# Swapping residues in an antibody Fv against a DUF2218 protein

The target was a DUF2218 domain-containing protein from Alphaproteobacteria: MTITATVPTTSASRYLQQLCKHWSHKFEVRFDTDRGDIAFPMGAIHMEAQPDALIVSLEPSPEADVGRFKQVVADHLDRFAFREAPLSFDWQ

The starting Fv, numbered sequentially along each chain, was: VH: QVQLVQSGAEVKKPGSSVKVSCKASGYTFTNSFINWVRQAPGQGLEYLGIIDAEKGKTNYNEKFKGRVTITADKSTSTAYMELSSLRSEDTAVYYCAREPKGPGGNNIPFDVWGQGTMVTVSS VL: DVVMTQSPLSLPVTLGQPASISCRSSQSLDDSRGNSGLYWFQQRPGQSPRRLIYQASNRDSGVPDRFSGSGSGTDFTLKISRVEAEDVGVYYCMQDWEVPLTFGQGTKLEIK

Every structure and binding outcome here was predicted by computation, and none was measured.

## 1. Heavy T58F

Heavy T58, in CDR-H2, had no stable contact with the target. Relative to the parent sequence, T58F did not appreciably alter the predicted association, and it was dropped. The phenylalanine found no partner either, which probably explains the indifference.

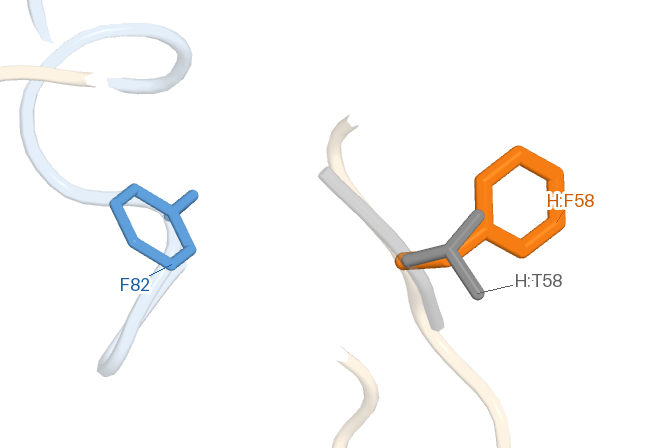
Heavy T58F near target F82, with the old side chain gray, the new one orange and the target blue. Dashes in these pictures mark polar contacts in a single prediction; the discussion ignores those that don't recur across predictions.

## 2. Heavy N106Y

Heavy N106, in CDR-H3, hydrogen-bonded to target T10. The N106Y candidate was predicted to engage the target less strongly than the parent sequence did. It could not be placed reliably; perhaps tyrosine was too bulky to substitute for the short amide.

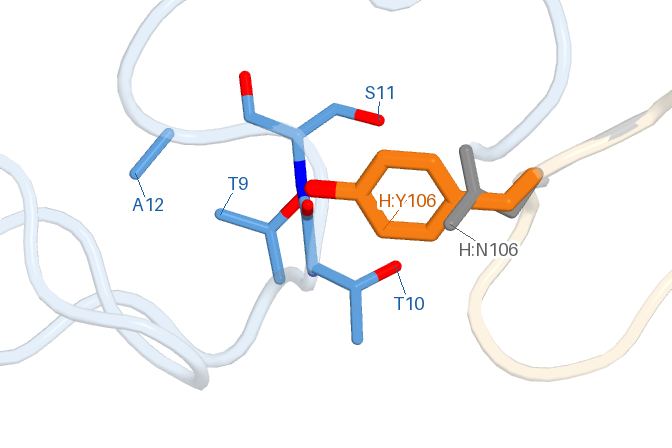
Heavy N106Y, overlaid on the parent pose, with target T9, T10, S11 and A12.

## 3. Heavy N107M and light D96E

Heavy N107 (CDR-H3) rested against target R83, while light D96 (CDR-L3) held target R14 through a salt bridge and a backbone hydrogen bond. With N107M and D96E, the candidate was modelled as a far looser binder than the parent sequence. No dependable pose emerged, so neither swap could be singled out.

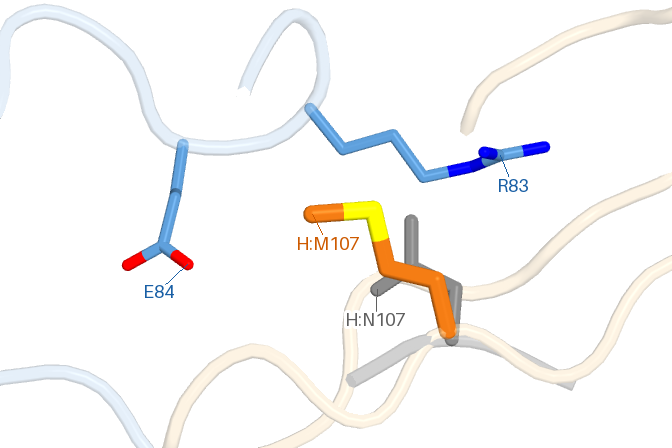
Heavy N107M, overlaid on the parent pose, with target R83 and E84.

## 4. Light L101H

Light L101, in CDR-L3, only grazed target R83. The L101H candidate, set against the parent sequence, was a stronger predicted binder and became the new parent. Histidine hydrogen-bonded to R83, as a leucine side chain cannot, and heavy N106 gained a bond to target S11. These gains apparently outweighed lost CDR-L1 contacts with target S13, Q17 and T33.

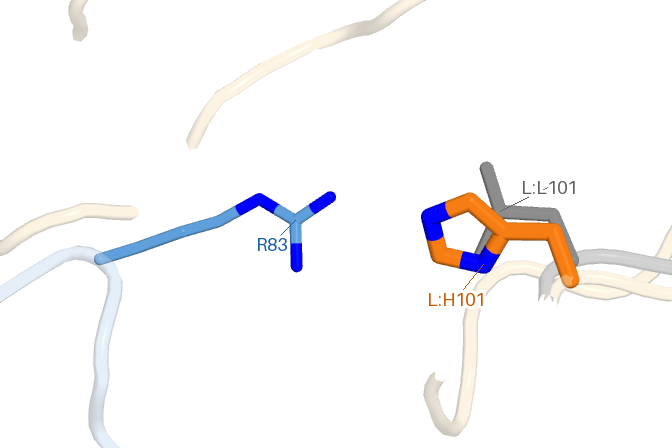
Light L101H with target R83.

## 5. Heavy G104P and light H101A

Heavy G104 (CDR-H3) brushed target E84, and light H101 bonded to target R83. Relative to the parent sequence, G104P with H101A weakened the predicted association. The proline's backbone bonded to target T10, but alanine lost hold of R83. That loss was the likelier cause, though the swaps were not separated.

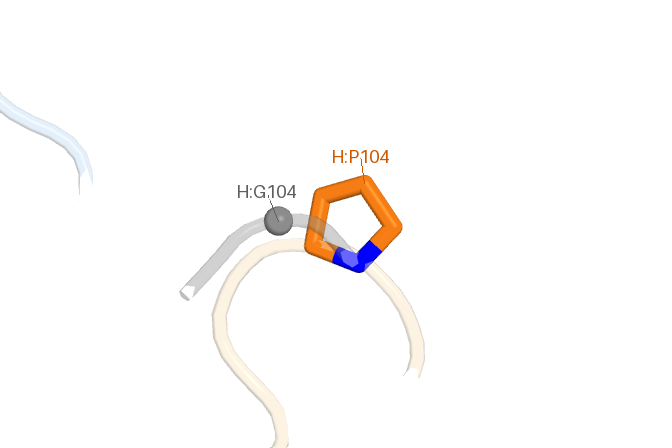
Close-up of heavy G104P.

## 6. Heavy I50Y, heavy K55V and light H101E

In CDR-H2, heavy I50 lay against target F82 and heavy K55 skimmed target A85; light H101 bonded to target R83. The I50Y, K55V and H101E candidate was predicted to engage far less strongly than the parent sequence. With no trustworthy pose, crowding of F82 by tyrosine was only one possible explanation.

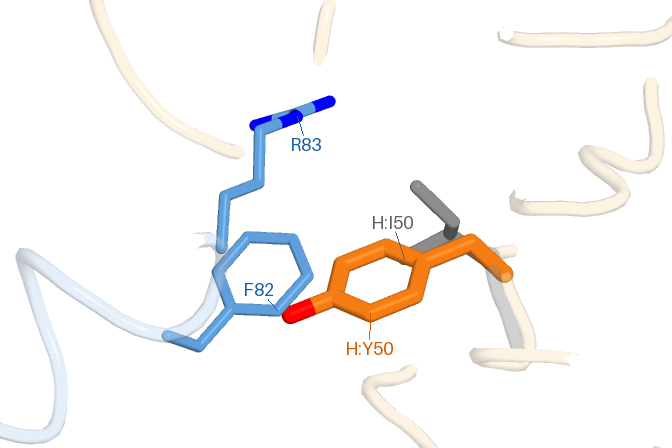
Heavy I50Y, overlaid on the parent pose, with target F82 and R83.

## 7. Heavy K57L and light R33K

Heavy K57 (CDR-H2) lightly touched target F82 and A85, and light R33 (CDR-L1) just reached target T10. Together, K57L and R33K gave a tighter predicted binder than the parent sequence, and both were carried forward. Leucine made no lasting contact, whereas light K33 settled against T10 and hydrogen-bonded to its backbone. Lysine may have fitted that loop better, though its effect was not isolated.

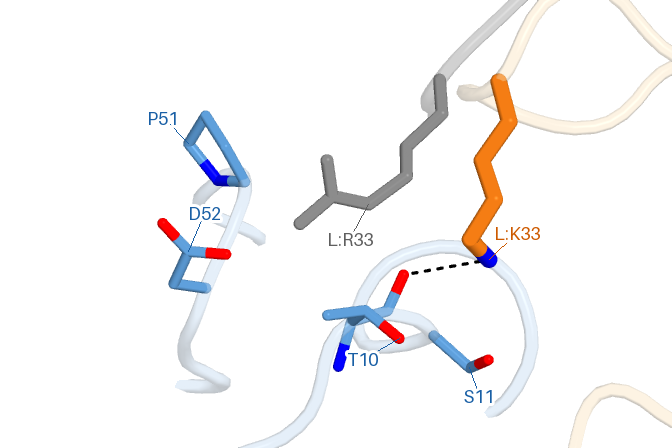
Light R33K with target T10, S11, P51 and D52.

## 8. Heavy K55S, heavy G105D and light D31N

Heavy K55 now bonded to the backbone of target A85, heavy G105 (CDR-H3) grazed target R83 and E84, and light D31 (CDR-L1) had no regular partner. The K55S, G105D and D31N candidate, set against the parent sequence, was a weaker predicted binder.

Heavy D105 hydrogen-bonded to target S11 and Y15, formed a salt bridge with R14 and leaned on R83, but it also sat near the acidic E84. Heavy S55 lost the A85 bond, and light N31 stayed unengaged. Charge repulsion and the lost bond may have outweighed the new contacts.

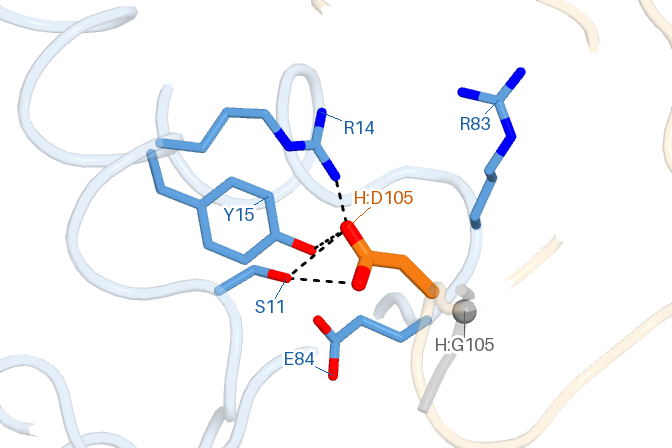
Heavy G105D with target S11, R14, Y15, R83 and E84.

## 9. Heavy N107F and light E98D

Heavy N107 rested on target R83, and light E98 (CDR-L3) formed a salt bridge with target K21. Relative to the parent sequence, N107F with E98D greatly weakened the predicted association and left the pose uncertain. Aspartate may have fallen short of K21. Both large replacements for heavy N107 also accompanied steep losses, suggesting limited room, although neither was tested alone.

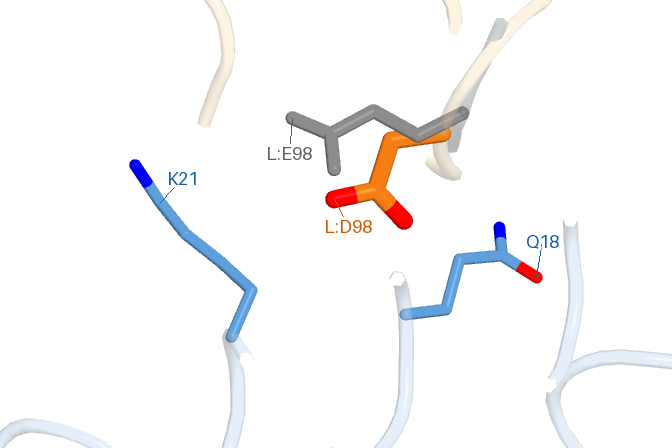
Light E98D with target Q18 and K21.

## 10. Heavy L57K and light A56L

Neither heavy L57 nor light A56 (CDR-L2) consistently touched the target. The L57K and A56L candidate was predicted to engage less strongly than the parent sequence did. The restored lysine lay against target F82, light L56 found no partner, and heavy K55 lost its bond to target A85. Since CDR-L1 also gained contacts, the interface offered no clear explanation.

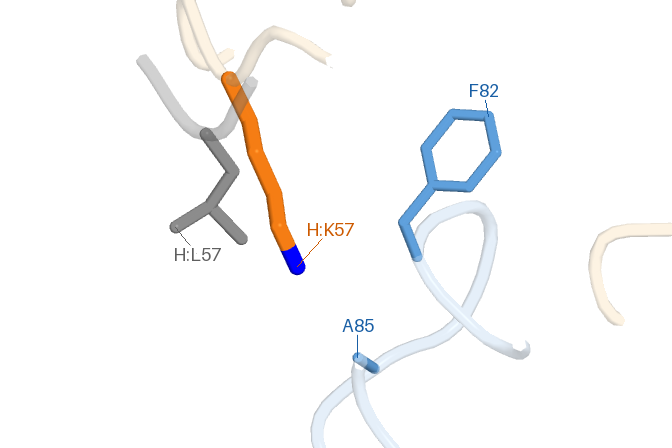
Heavy L57K with target F82 and A85.

## 11. Heavy L57K, light D30E and light P100L

Heavy L57, light D30 (CDR-L1) and light P100 (CDR-L3) all lacked stable target contacts. Combining L57K, D30E and P100L produced a tighter predicted binder than the parent sequence, and this candidate replaced it.

The pose shifted. Heavy K57 met target F82, the backbone of light E30 bonded to target Q17, and light S32 regained target S13 and T33. Light L100 made no persistent contact, but removing proline may have let its loop resettle. Because heavy L57K had also appeared in a weaker candidate, the light swaps plausibly mattered, though neither was isolated.

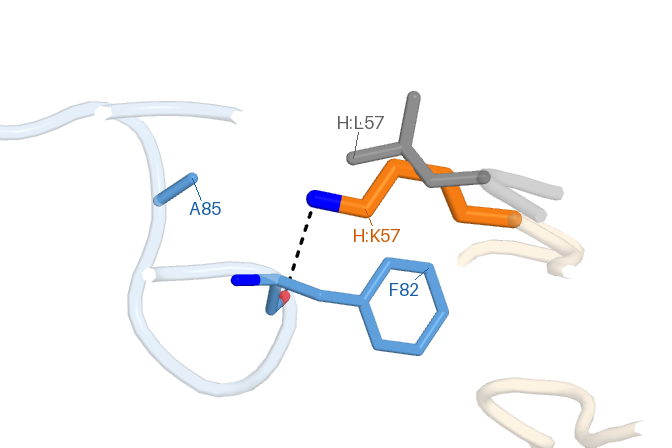
Heavy L57K beside target F82 and A85.

## 12. Heavy N35W, heavy E99W and light E30S

Heavy N35 (CDR-H1) skimmed target R83, heavy E99 (CDR-H3) pressed against it in a salt bridge, and light E30's backbone bonded to target Q17. Set against the parent sequence, the N35W, E99W and E30S candidate was a far weaker predicted binder.

Light S30 kept the backbone bond, and heavy W35 had no steady partner. Heavy W99 still touched R83, but the salt bridge vanished, along with bonds to R83 from light V99 and H101. Depriving that arginine of polar partners was the likeliest cause.

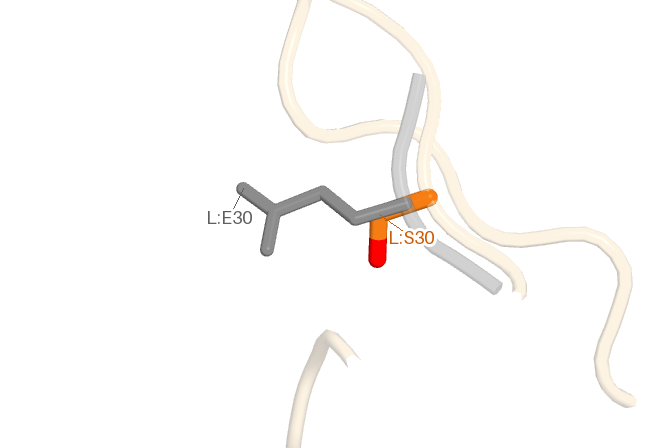
Close-up of light E30S.

## 13. Light E98Y

Light E98 now hydrogen-bonded to target Q18. Relative to the parent sequence, E98Y left the predicted association about the same and was not kept. Tyrosine lay against target Q18 and F80, apparently trading a hydrogen bond for packing of similar worth.

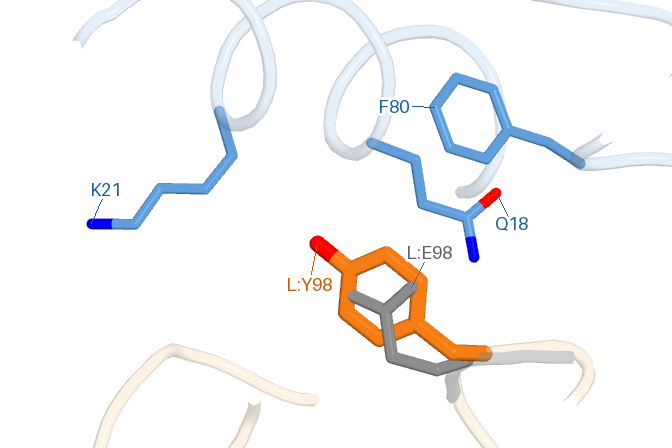
Light E98Y with target Q18, K21 and F80.

## 14. Heavy G105L and light S32Y

Heavy G105 brushed target R83 and E84, while light S32 (CDR-L1) touched target T33 and bonded through its backbone to target S13. The G105L and S32Y candidate was predicted to engage far less strongly than the parent sequence.

Tyrosine added packing against target S13, Q50 and P51, and leucine met E84. However, heavy N106 and light K33 lost their hydrogen bonds to the target's T10–S11 loop. Either bulky residue could have pushed that loop out of reach.

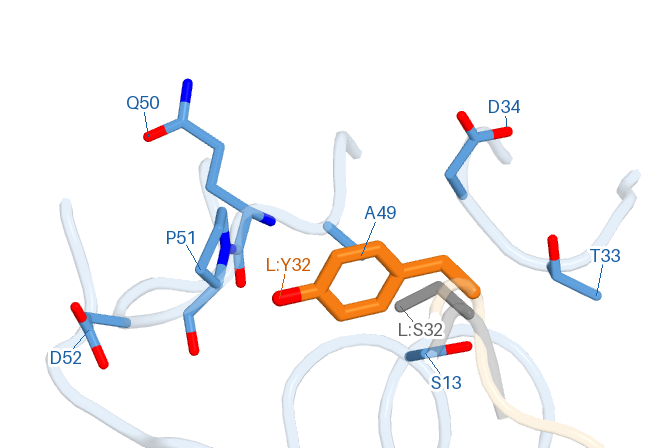
Light S32Y with target S13, T33, Q50, P51 and their neighbors.

## 15. Heavy N35D

Heavy N35 sat at the edge of target R83's reach. With N35D, the candidate was modelled as about as tight a binder as the parent sequence, which was retained. Aspartate likewise only grazed R83, probably too distant for its charge to help.

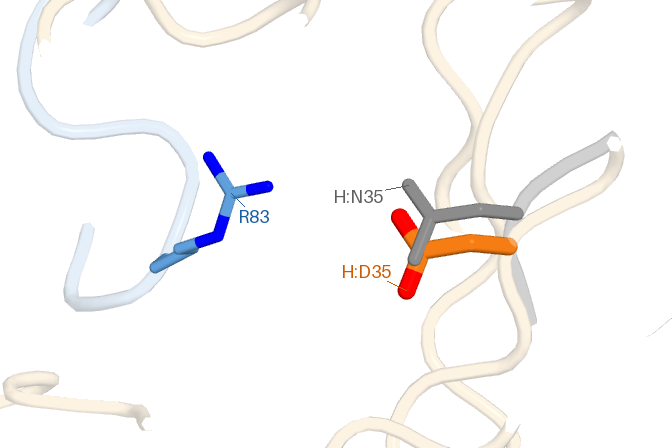
Heavy N35D with target R83.

## The final design and what the target wants

Candidate 11 was the best overall: VH: QVQLVQSGAEVKKPGSSVKVSCKASGYTFTNSFINWVRQAPGQGLEYLGIIDAEKGKTNYNEKFKGRVTITADKSTSTAYMELSSLRSEDTAVYYCAREPKGPGGNNIPFDVWGQGTMVTVSS VL: DVVMTQSPLSLPVTLGQPASISCRSSQSLEDSKGNSGLYWFQQRPGQSPRRLIYQASNRDSGVPDRFSGSGSGTDFTLKISRVEAEDVGVYYCMQDWEVLHTFGQGTKLEIK

It carried light D30E, R33K, P100L and L101H, with the heavy chain back at its starting sequence. It was predicted to bind far better than the start, through a confidently modelled interface.

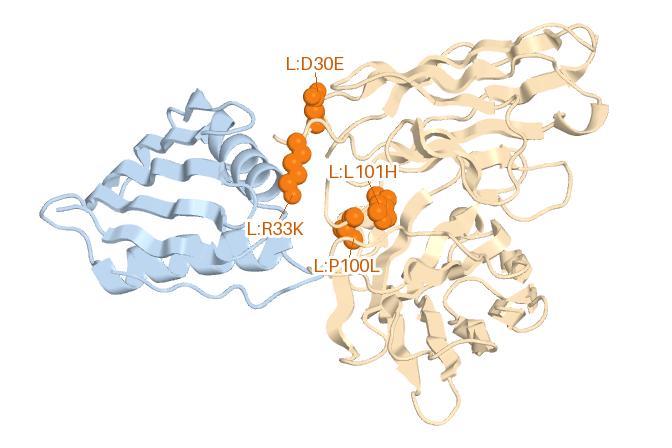
The final complex, with the target pale blue, the binder pale orange and the changed side chains as orange spheres.

The predictions favored surrounding target R83 with polar partners: an acid at heavy 99, a hydrogen-bonding histidine at light 101 and the backbone of light V99. Neighboring target F82 called for packing surfaces, supplied by heavy F33, I50, K57 and N59 and by light V99.

At target T10 and S11, they favored a small amide at heavy 106 and, less certainly, lysine at light 33. The adjoining target helix took backbone hydrogen bonds from light E30, S32 and W97, with the tryptophan also lying against target R14 and Q17. Light 98 accepted either glutamate or tyrosine.

The predictions argued against bulky side chains at heavy 105 to 107, an acid beside target E84, and removing R83's polar partners, although most of that evidence came from combined swaps. Extra contacts did not reliably improve predicted binding when established hydrogen bonds were lost along the way.